# Supplementary Note: Single and Combined Swaps in an Antibody Fv Against a TlpA Family Protein Disulfide Reductase

One acidic residue, a glutamate on an exposed helix, sits near the middle of the surface studied here. Around it lie a leucine, a threonine and a glutamine on the same helix, with loops on either side that add polar groups and a second acidic patch. The target is a TlpA family protein disulfide reductase from *Ottowia* sp., and the binder is an antibody Fv with a heavy chain (H:) and a light chain (L:).

Target sequence: MLPSLSFSQHDIKTWRQSSSMPPLKATDLNGREWNLADLKGQSVLLNFWATWCAPCKEEMPTLQTLHELGEADLVLLTVNVRESMPHVQRYARSTGLTLPILPDPKGVIAKAWGIVVYPSTLLIDTTGTPRQIVTGAVDWSGSEALGWLRALRQPAR

Starting binder, heavy and light chains: VH: QVQLQQPGAELVKPGASVKLSCKASGYTFTDYFMHWVKQRPGRGLEWIGRIYPKLDYTAYNEKFKSKATLTVDKPSSTAYMALSSLTSADSAVYYCARQAPFLGSLEDYWGQGTTLTVSS VL: QAVVTQESALTTSPGETVTLTCRSSTGVDLAGVAVNWVQEKPDHLFTGLIGGTSNRIPGVPARFSGSLIGDKAALTITGGQTEDEAIYFCALRIPPLWVFGGGTKLTVL

Modelled complex:
């Protein structure tokens, strides 16, 4: 008998700002170009994951659900780390994922953002400033996560 | 084990409103979208809308925005669709269907449908 | 606006392979769209078959398979059986909408 799925623990911390925020410009699996600088005015979730990462797979259905809810002024971008584009395309098709997936087969994006724990999700406010990083699996379709997202719509100052 | 239970039939007069029910069992009701679908003979299936019970978030087909209202009662694991200002065009079979969160957002389990007849 | 087109009817025989197709009139990029297949049998009995273009739901017979062929989605029944006589609907997710095709009535003679 399979038990009900329960989430691993997560941690949420202020993202420690250095003097330079890495740029993000990439093309997703469907050929759409994304530039983080163009997303000012919207909140952004930037999620880093891999298909071998069990907690990533635990939360991914909730990220897909969040995407389908269509929250106003929210952009969800996921970065698939160190896997080939054909591999992640097959995974996305077989699981039915339709959220944006940015391939990072050499881990260059993940390195630039200092990602060492998977999953990691950056909460980026409407000015384009990362406020928080969440490590570990989260129910992104739950009220706690939506509370964090609502806070992003308010100015930091 | 997953079951979506709907009443078999409803008979209503033109101009009235009706509230159709869909009682879910065998799964965690709040974790899955619930869809409503209309079927008229020879007209195929029309998607009416969906609700995410955990958050009461809804989305509707534009054609049905003024006709249908989707709600849930979480304690009873029951989804509802209210249809207003009924006409003979609303006579149809109405299904609820659960959406699997992965598998392409497939409506994997369906109720047997409620046959709504709008007649004087 | 978006129209999903299916064959209205097809006839096959027990043991034969038949392929049902599904396409969007707008030419939507199927790589970014999940294509689902459901079966309707008599007395309004709907059952999901294929989700995410190619994934069978547990319990669906292996003779059912889903794929993409060019700009179409396909449901292939390999070695069709008399109980496969039904109406088959595809659905495309075109956010925020789900758009069903008109259904293909499959007759097995």
């Amino acid at each position: 008998m399979l038990p009900s799925l329960s989430f691993s623990q997560h941690d949420i911390k202020t993202w420690r700002q250095s003097s330079s925020m890495p740029p993000l410009k990439a093309t997703d699996l469907n050929g759409r170009e994304w530039n983080l600088a163009d997303l000012k005015g919207q909140s952004v979730l930037l999620n880093f994951w891999a298909t071998w990462c069990a907690p990533c797979k635990e939360e991914m259905p909730t990220l897909q659900t969040l995407h389908e809810l269509g929250e106003a002024d929210l952009v969800l971008l996921t970065v698939n780390v160190r896997e080939s584009m054909p591999h992640v395309q097959r995974y996305a098709r077989s699981t039915g994922l339709t959220l944006p997936i940015l391939p990072d087969p050499k881990g260059v994006i993940a390195k630039a953002w200092g990602i060492v724990v998977y999953p990691s999700t950056l909460l980026i406010d409407t000015t384009g400033t990362p406020r928080q990083i969440v490590t570990g699996a989260v129910d992104w379709s739950g009220s706690e996560a939506l509370g964090w997202l609502r806070a992003l719509r308010q100015p930091a100052r | 084990q997953v079951q979506l239970q709907q009443p078999g039939a409803e008979l209503v007069k033109p101009g009235a409103s009706v509230k159709l029910s869909c009682k879910a069992s065998g799964y965690t009701f709040t974790d899955y979208f619930m869809h409503w679908v209309k079927q008229r003979p020879g007209r195929g299936l029309e998607w009416i809308g969906r609700i995410y019970p955990k958050l009461d978030y809804t989305a509707y087909n534009e054609k049905f925005k003024s006709k249908a209202t989707l709600t849930v009662d979480k304690p009873s694991s029951t989804a509802y669709m209210a249809l207003s200002s009924l006409t003979s065009a609303d006579s149809a079979v109405y299904y609820c269907a659960r959406q699997a969160p992965f598998l392409g957002s497939l409506e994997d389990y369906w109720g047997q449908g409620t046959t709504l007849t709008v007649s004087s | 606006q978006a129209v999903v087109t299916q064959e209205s009817a097809l006839t096959t025989s027990p043991g034969e392979t038949v392929t049902l197709t599904c396409r969007s009139s707008t030419g939507v990029d199927l790589a970014g769209v999940a294509v689902n297949w459901v079966q309707e049998k008599p007395d309004h009995l709907f059952t999901g078959l294929i989700g995410g273009t190619s994934n069978r739901i547990p319990g669906v017979p292996a003779r059912f398979s889903g794929s993409l062929i060019g700009d179409k989605a396909a449901l292939t029944i390999t070695g069709g059986q008399t109980e496969d006589e039904a109406i088959y609907f595809c659905a495309l997710r075109i956010p925020p909408l789900w758009v069903f095709g008109g259904g293909t009535k499959l007759t097995v003679l």

Residues are numbered sequentially along each chain, so antibody positions do not follow a standard scheme. Unprefixed residues belong to the target.

The central glutamate is E68. In the starting model, H:Q99 and H:S105 hydrogen-bond to it, H:R50 hydrogen-bonds to its backbone, and H:F33 and L:R93 pack against it. H:Y52 and H:Y57 lie over L69, while H:K54 forms a salt bridge with D139. Every structure and every outcome below is computed by a model; none has been tested in the laboratory.

Each round applies its swaps to the best design so far, called the reference. A variant predicted to be better becomes the next reference; otherwise the reference stays as it is.

## 1. H:S105G/L:L97Y

Applied to this binder, H:S105G/L:L97Y is predicted to be beneficial for binding the target, and it becomes the reference. H:S105, in CDR-H3, hydrogen-bonds to E68; G105 has no side chain to do so and makes no lasting contact. L:97, in CDR-L3, has no steady target contact as leucine or as tyrosine. Elsewhere, H:K54 adds a hydrogen bond to S141 beside its salt bridge with D139. That extra polar contact may help, but the model does not show why it appears, and the two swaps cannot be credited separately.

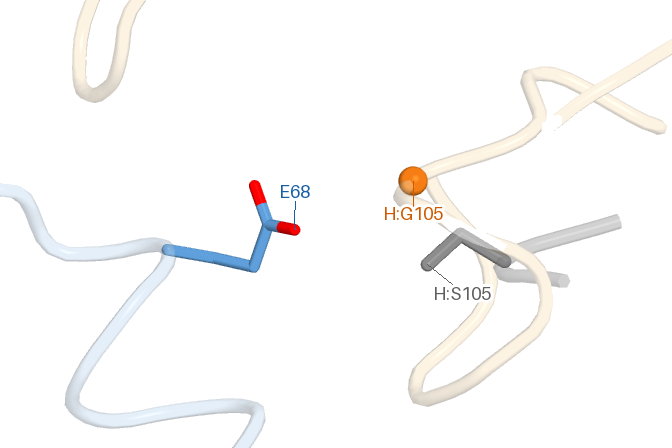
Close-up of H:S105G, with the old side chain in gray, the new one in orange and target residue E68 in blue. Each close-up shows one of several predicted models, with close polar atoms joined by dashes; a bond that most other predictions lack is treated as absent in the text.

## 2. H:F102L

Against the target, the H:F102L variant is predicted to perform on par with the reference, which is kept. In the reference, H:F102 in CDR-H3 only grazes T95 and G96. L102 instead packs against P61 and Q64. Several contacts also appear elsewhere: H:Y57 reaches L146, the backbones of H:L103 and T95 hydrogen-bond, and L:N55 hydrogen-bonds to the backbone of R93. These gains bring no predicted improvement. Both side chains are greasy, which may be why the exchange is tolerated.

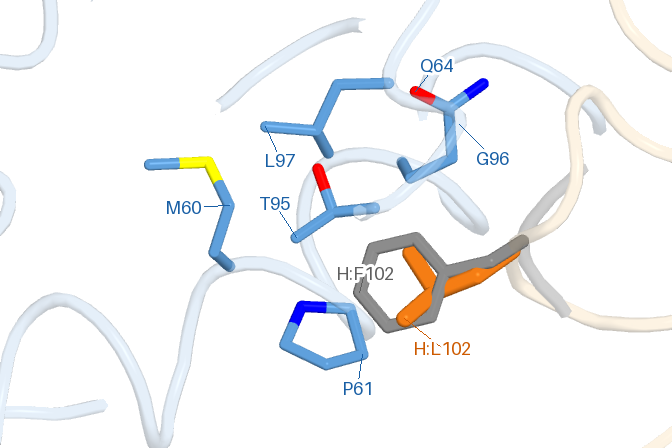
Close-up of H:F102L, with target residues M60, P61, Q64, T95, G96 and L97.

## 3. H:Y52R

For binding to the target, H:Y52R is predicted to be very harmful, and the reference is unchanged. H:Y52, in CDR-H2, packs on T65, L69 and S141 and also hydrogen-bonds to S141. With arginine there, the model finds no placement it can trust, so no replacement contacts can be described. A likely reason is that a charged, flexible chain is a poor substitute for an aromatic ring against L69.

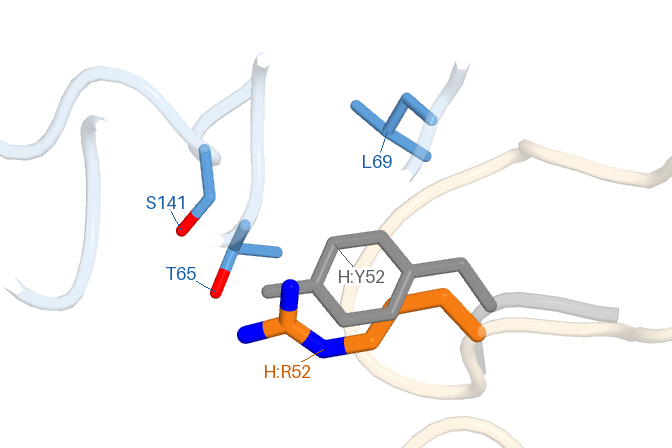
Close-up of H:Y52R, the variant laid onto the earlier design's pose, with target residues T65, L69 and S141.

## 4. H:G104L

Per the model, H:G104L probably boosts affinity for the target, and the variant becomes the reference. H:G104, in CDR-H3, lies close to G96 and T98 without a firm contact, and L104 does little more, skimming G96. The clearer changes are at its neighbors: H:R50 regains a hydrogen bond to the backbone of E68, and H:P101 packs on T65. Any benefit may therefore be indirect, since the leucine's own contacts do not account for it.

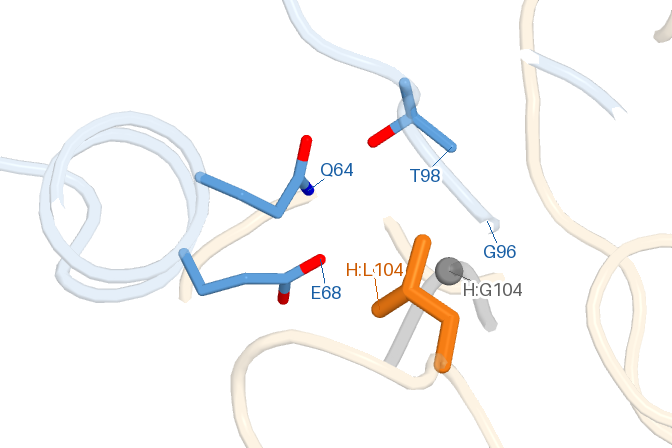
Close-up of H:G104L, with target residues Q64, E68, G96 and T98.

## 5. L:V28A

Applied to this binder, L:V28A is predicted to be neutral for binding the target, so the reference stays. L:28, in CDR-L1, has no steady contact with the target as valine or as alanine. Trimming a side chain that does not touch the partner would be expected to matter little.

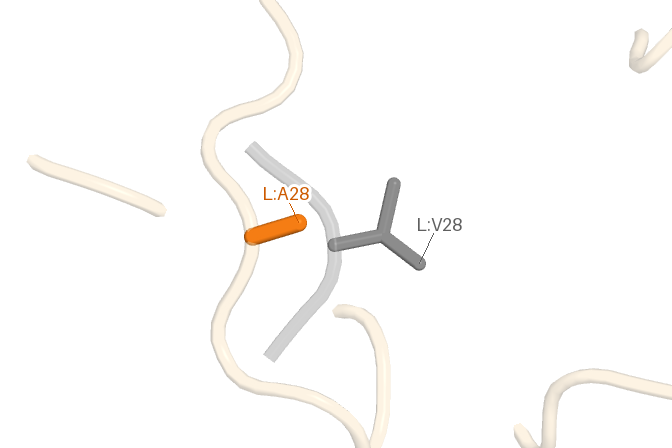
Close-up of L:V28A, with no target residue close enough to be drawn.

## 6. H:L104G/L:V28A

Against the target, the H:L104G/L:V28A variant is predicted to perform on par with the reference, which again stays. This round returns H:104 to glycine and repeats the light-chain swap. Both H:L104 and G104 come only loosely near G96, and L:28 still does not touch the target. Because L:V28A alone is also predicted to be neutral, the leucine's advantage in round 4 looks small or uncertain.

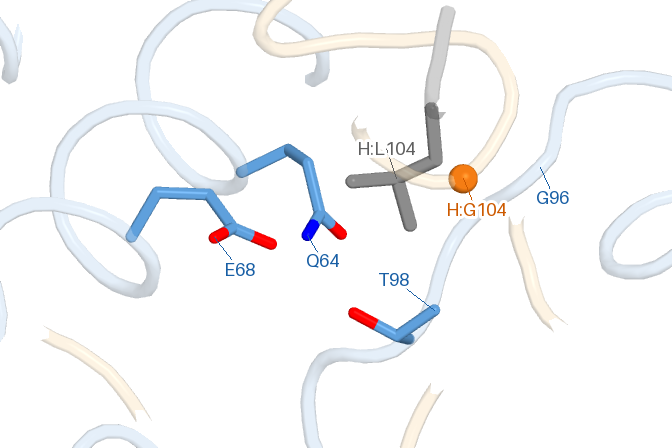
Close-up of H:L104G, with target residues Q64, E68, G96 and T98.

## 7. L:A31P

For binding to the target, L:A31P is predicted to be harmful, and it is not carried forward. L:A31, in CDR-L1, sits loosely beside N30. P31 packs on N30 more closely, and H:L104 now packs on G96. On paper the interface has gained contacts, so the listed contacts do not explain the loss.

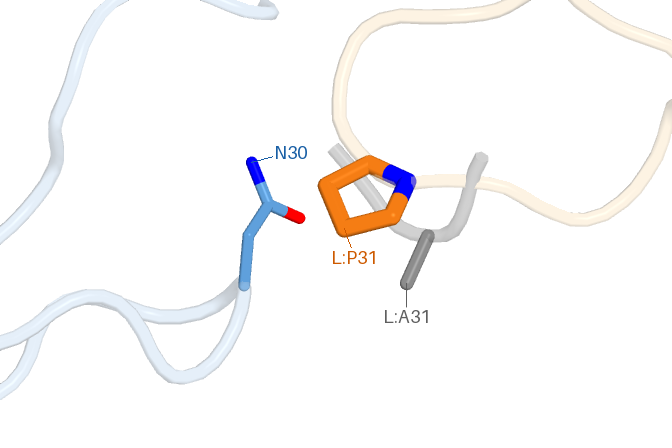
Close-up of L:A31P, with target residue N30.

## 8. H:R50G/H:L104G/L:A34S

Per the model, H:R50G/H:L104G/L:A34S probably boosts affinity for the target, and the triple variant becomes the reference. H:R50, in CDR-H2, hydrogen-bonds to the backbone of E68 and L69 and packs on L69; G50 makes no steady contact. G104 stays loosely near E68, G96 and T98, and L:34, in CDR-L1, is marginal beside T98 as alanine or as serine. H:P101 loses its packing on T65, while L:R93 gains a hydrogen bond to the backbone of E68. Removing one arginine may let the other serve E68, but the three swaps are not separated.

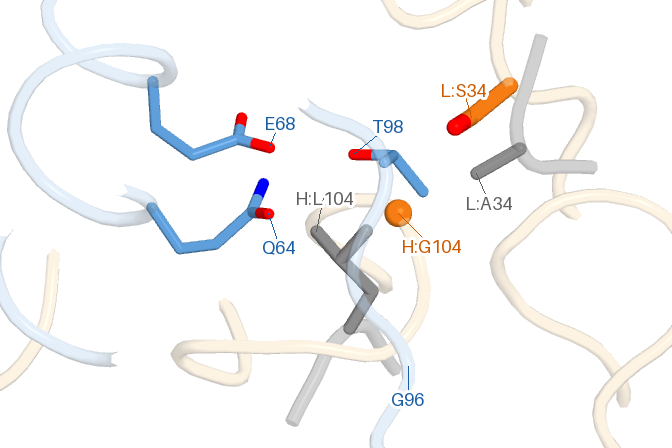
Close-up of H:L104G and L:A34S, with target residues Q64, E68, G96 and T98.

## 9. H:Y52R/H:Y57P/L:R93K

Applied to this binder, H:Y52R/H:Y57P/L:R93K is predicted to be strongly detrimental to binding the target, and the reference is kept. H:Y52 packs on T65, L69 and S141. H:Y57, also in CDR-H2, packs on L69, E71 and L146 and hydrogen-bonds to E71. L:R93, in CDR-L3, pairs with E68 through a salt bridge and a backbone hydrogen bond. The model offers no reliable pose for the variant. Losing two aromatic side chains at once probably contributes, and H:Y52R is already predicted to be very harmful alone. The shares of H:Y57P and L:R93K remain unknown.

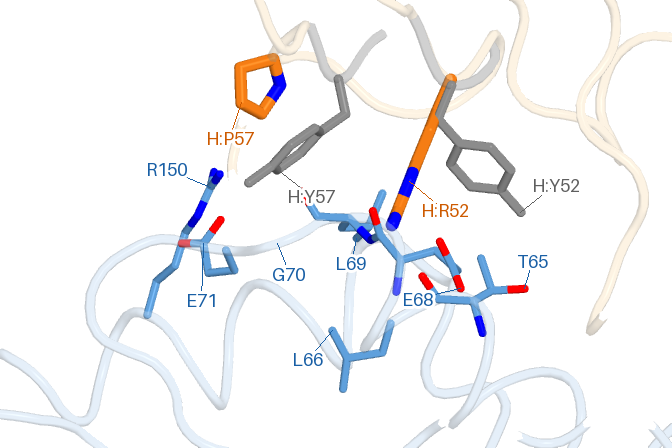
Close-up of H:Y52R and H:Y57P, the variant laid onto the earlier design's pose, with target residues T65, L66, E68, L69, G70, E71 and R150.

## 10. H:P101K

Against the target, the H:P101K variant is predicted to perform worse than the reference, so it is set aside. H:P101, in CDR-H3, lies near Q64, and K101 lies just as loosely near P61 and Q64. H:L55 now packs on L146 and H:Y57 hydrogen-bonds to the backbone of L69, but H:K54 loses its hydrogen bond to S141. The new lysine's charge finds no partner on the target, which may be part of the cost.

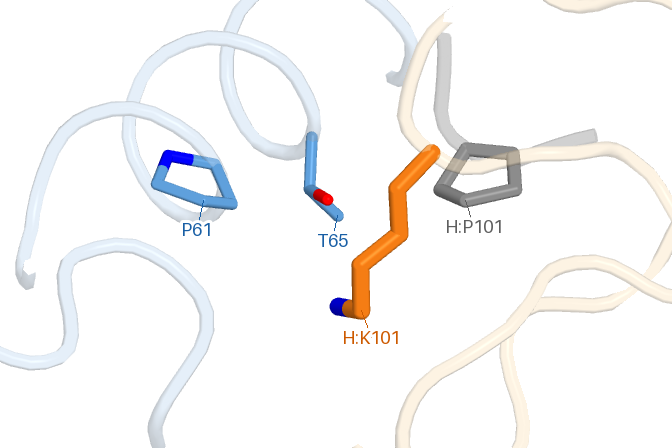
Close-up of H:P101K, with target residues P61 and T65.

## 11. H:K54E/L:V28A/L:S34G

For binding to the target, H:K54E/L:V28A/L:S34G is predicted to be very harmful, and the reference remains. H:K54, in CDR-H2, forms a salt bridge with D139 and a hydrogen bond to S141. L:V28 has no steady contact, and L:S34 only brushes T98. No dependable pose emerges for the variant. Glutamate would put a negative charge opposite D139, so repulsion is a plausible cause, although H:K54E is never tried alone.

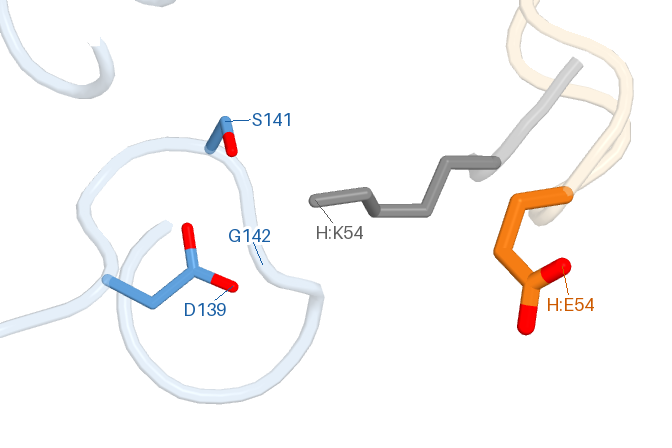
Close-up of H:K54E, the variant laid onto the earlier design's pose, with target residues D139, S141 and G142.

## 12. L:S34R

Per the model, L:S34R probably lowers affinity for the target, and the reference does not change. L:S34 is a small residue lightly touching T98. R34 forms a salt bridge with E68, and it both hydrogen-bonds to and packs on T98. H:L55 also packs on L146, while L:N55 loses its hydrogen bond to the backbone of R93. That loss may count against the variant, but the contacts as a whole would suggest a gain and do not explain the result.

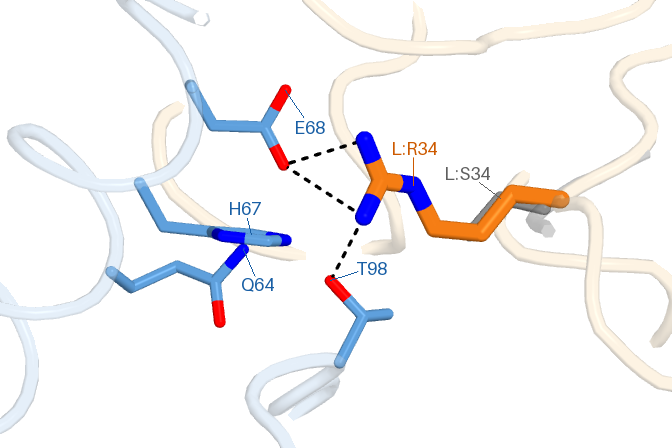
Close-up of L:S34R, with target residues Q64, H67, E68 and T98.

## 13. H:Y57N

Applied to this binder, H:Y57N is predicted to be strongly detrimental to binding the target, so it is not kept. H:Y57 packs on L69, E71 and L146 and hydrogen-bonds to E71. N57 retains only the packing on L69. Asparagine is polar but small and lacks an aromatic ring, which probably leaves it unable to cover the same surface.

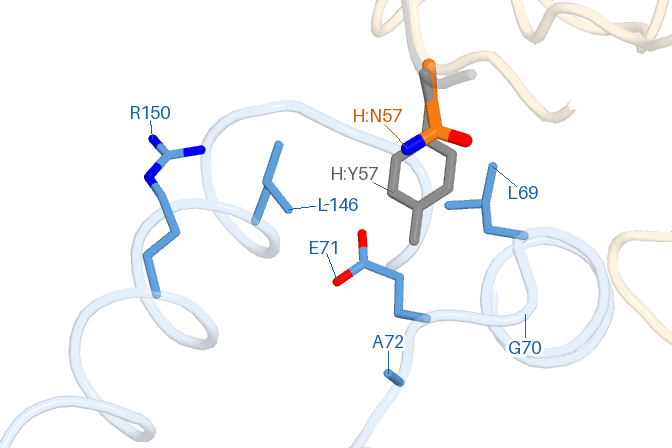
Close-up of H:Y57N, with target residues L69, G70, E71, A72, L146 and R150.

## 14. L:G52P

Against the target, the L:G52P variant is predicted to perform better than the reference and takes its place. L:G52, in CDR-L2, is only loosely near T98, whereas P52 packs on it. H:P101 also packs on T65 and E68. The added nonpolar surface at L:52 is a reasonable explanation for the gain.

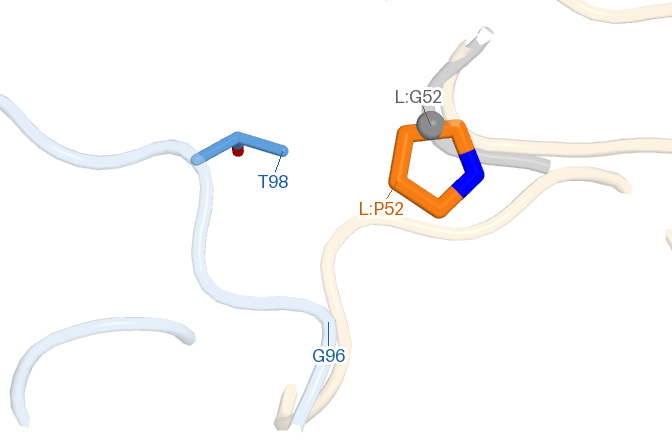
Close-up of L:G52P, with target residues G96 and T98.

## 15. H:Q99R

For binding to the target, H:Q99R is predicted to be harmful, and the reference stands. H:Q99, in CDR-H3, hydrogen-bonds to E68. R99 has the opposite charge to E68 yet forms no steady contact with it. H:F102 gains packing on Q64, T95 and L97, but H:P101 no longer packs on E68. The bulkier arginine may simply fit poorly here.

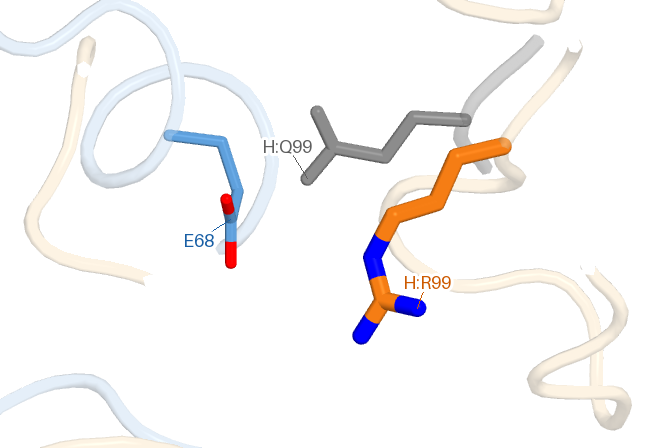
Close-up of H:Q99R, with target residue E68.

## 16. H:Y57D/L:S34I

Per the model, H:Y57D/L:S34I probably lowers affinity for the target by a large margin, and the reference is retained. H:Y57 gives up its packing on L69, E71 and L146 and its hydrogen bond to E71, and D57 makes no steady contact. L:I34 does not hold on to T98 either. The whole pose shifts, and H:L55 and H:P101 lose packing on G142, S143 and E68. Aspartate is small and shares E71's negative charge, a likely problem, though the pairing leaves L:S34I unresolved.

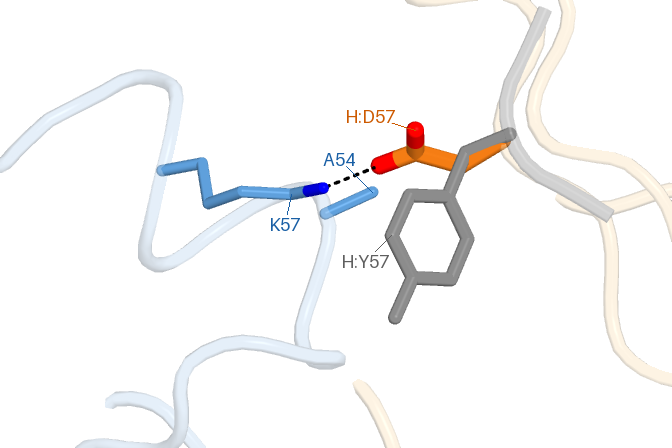
Close-up of H:Y57D, the old binder laid onto the new pose, with target residues A54 and K57.

## The final design

The best design is the one reached in round 14. It differs from the start by H:R50G, H:S105G, L:A34S, L:G52P and L:L97Y, and is predicted to bind far better than the starting binder.

Final binder, heavy and light chains: VH: QVQLQQPGAELVKPGASVKLSCKASGYTFTDYFMHWVKQRPGRGLEWIGGIYPKLDYTAYNEKFKSKATLTVDKPSSTAYMALSSLTSADSAVYYCARQAPFLGGLEDYWGQGTTLTVSS VL: QAVVTQESALTTSPGETVTLTCRSSTGVDLAGVSVNWVQEKPDHLFTGLIGPTSNRIPGVPARFSGSLIGDKAALTITGGQTEDEAIYFCALRIPPYWVFGGGTKLTVL

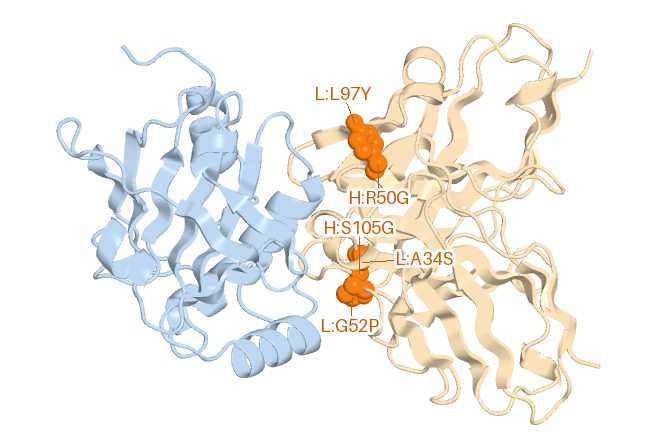
The whole final complex, with the target in pale blue, the binder in pale orange and the side chains that differ from the start as orange spheres.

## What this target wants from a binder

The predictions favor an aromatic CDR-H2 over the L69 surface. H:Y52 covers T65 and L69, and arginine there is strongly disfavored alone and in combination. H:Y57 spans L69, E71 and L146; asparagine alone is strongly disfavored, and proline and aspartate fare just as badly in combinations.

The acidic residues call for well-placed partners. H:K54 pairs with D139, and a positive side chain seems right there, although its reversal is tested only alongside other swaps. L:R93 pairs with E68, and the neutral H:Q99 adds a hydrogen bond. More positive charge is not automatically better: arginine at H:99 or L:34 and lysine at H:101 are all predicted to hurt, even though L:R34 reaches E68.

At the edges, the predictions favor proline at L:52 against T98, proline kept at H:101, and alanine rather than proline at L:31. L:28 appears indifferent to valine or alanine, H:102 accepts phenylalanine or leucine, and H:104 shows no consistent preference between glycine and leucine. Glycine at H:50 and H:105 belongs to favored combinations, so its own value is unproven. H:F33, H:L55 and L:N55 also touch the target in the final model but are never varied, so their importance remains open.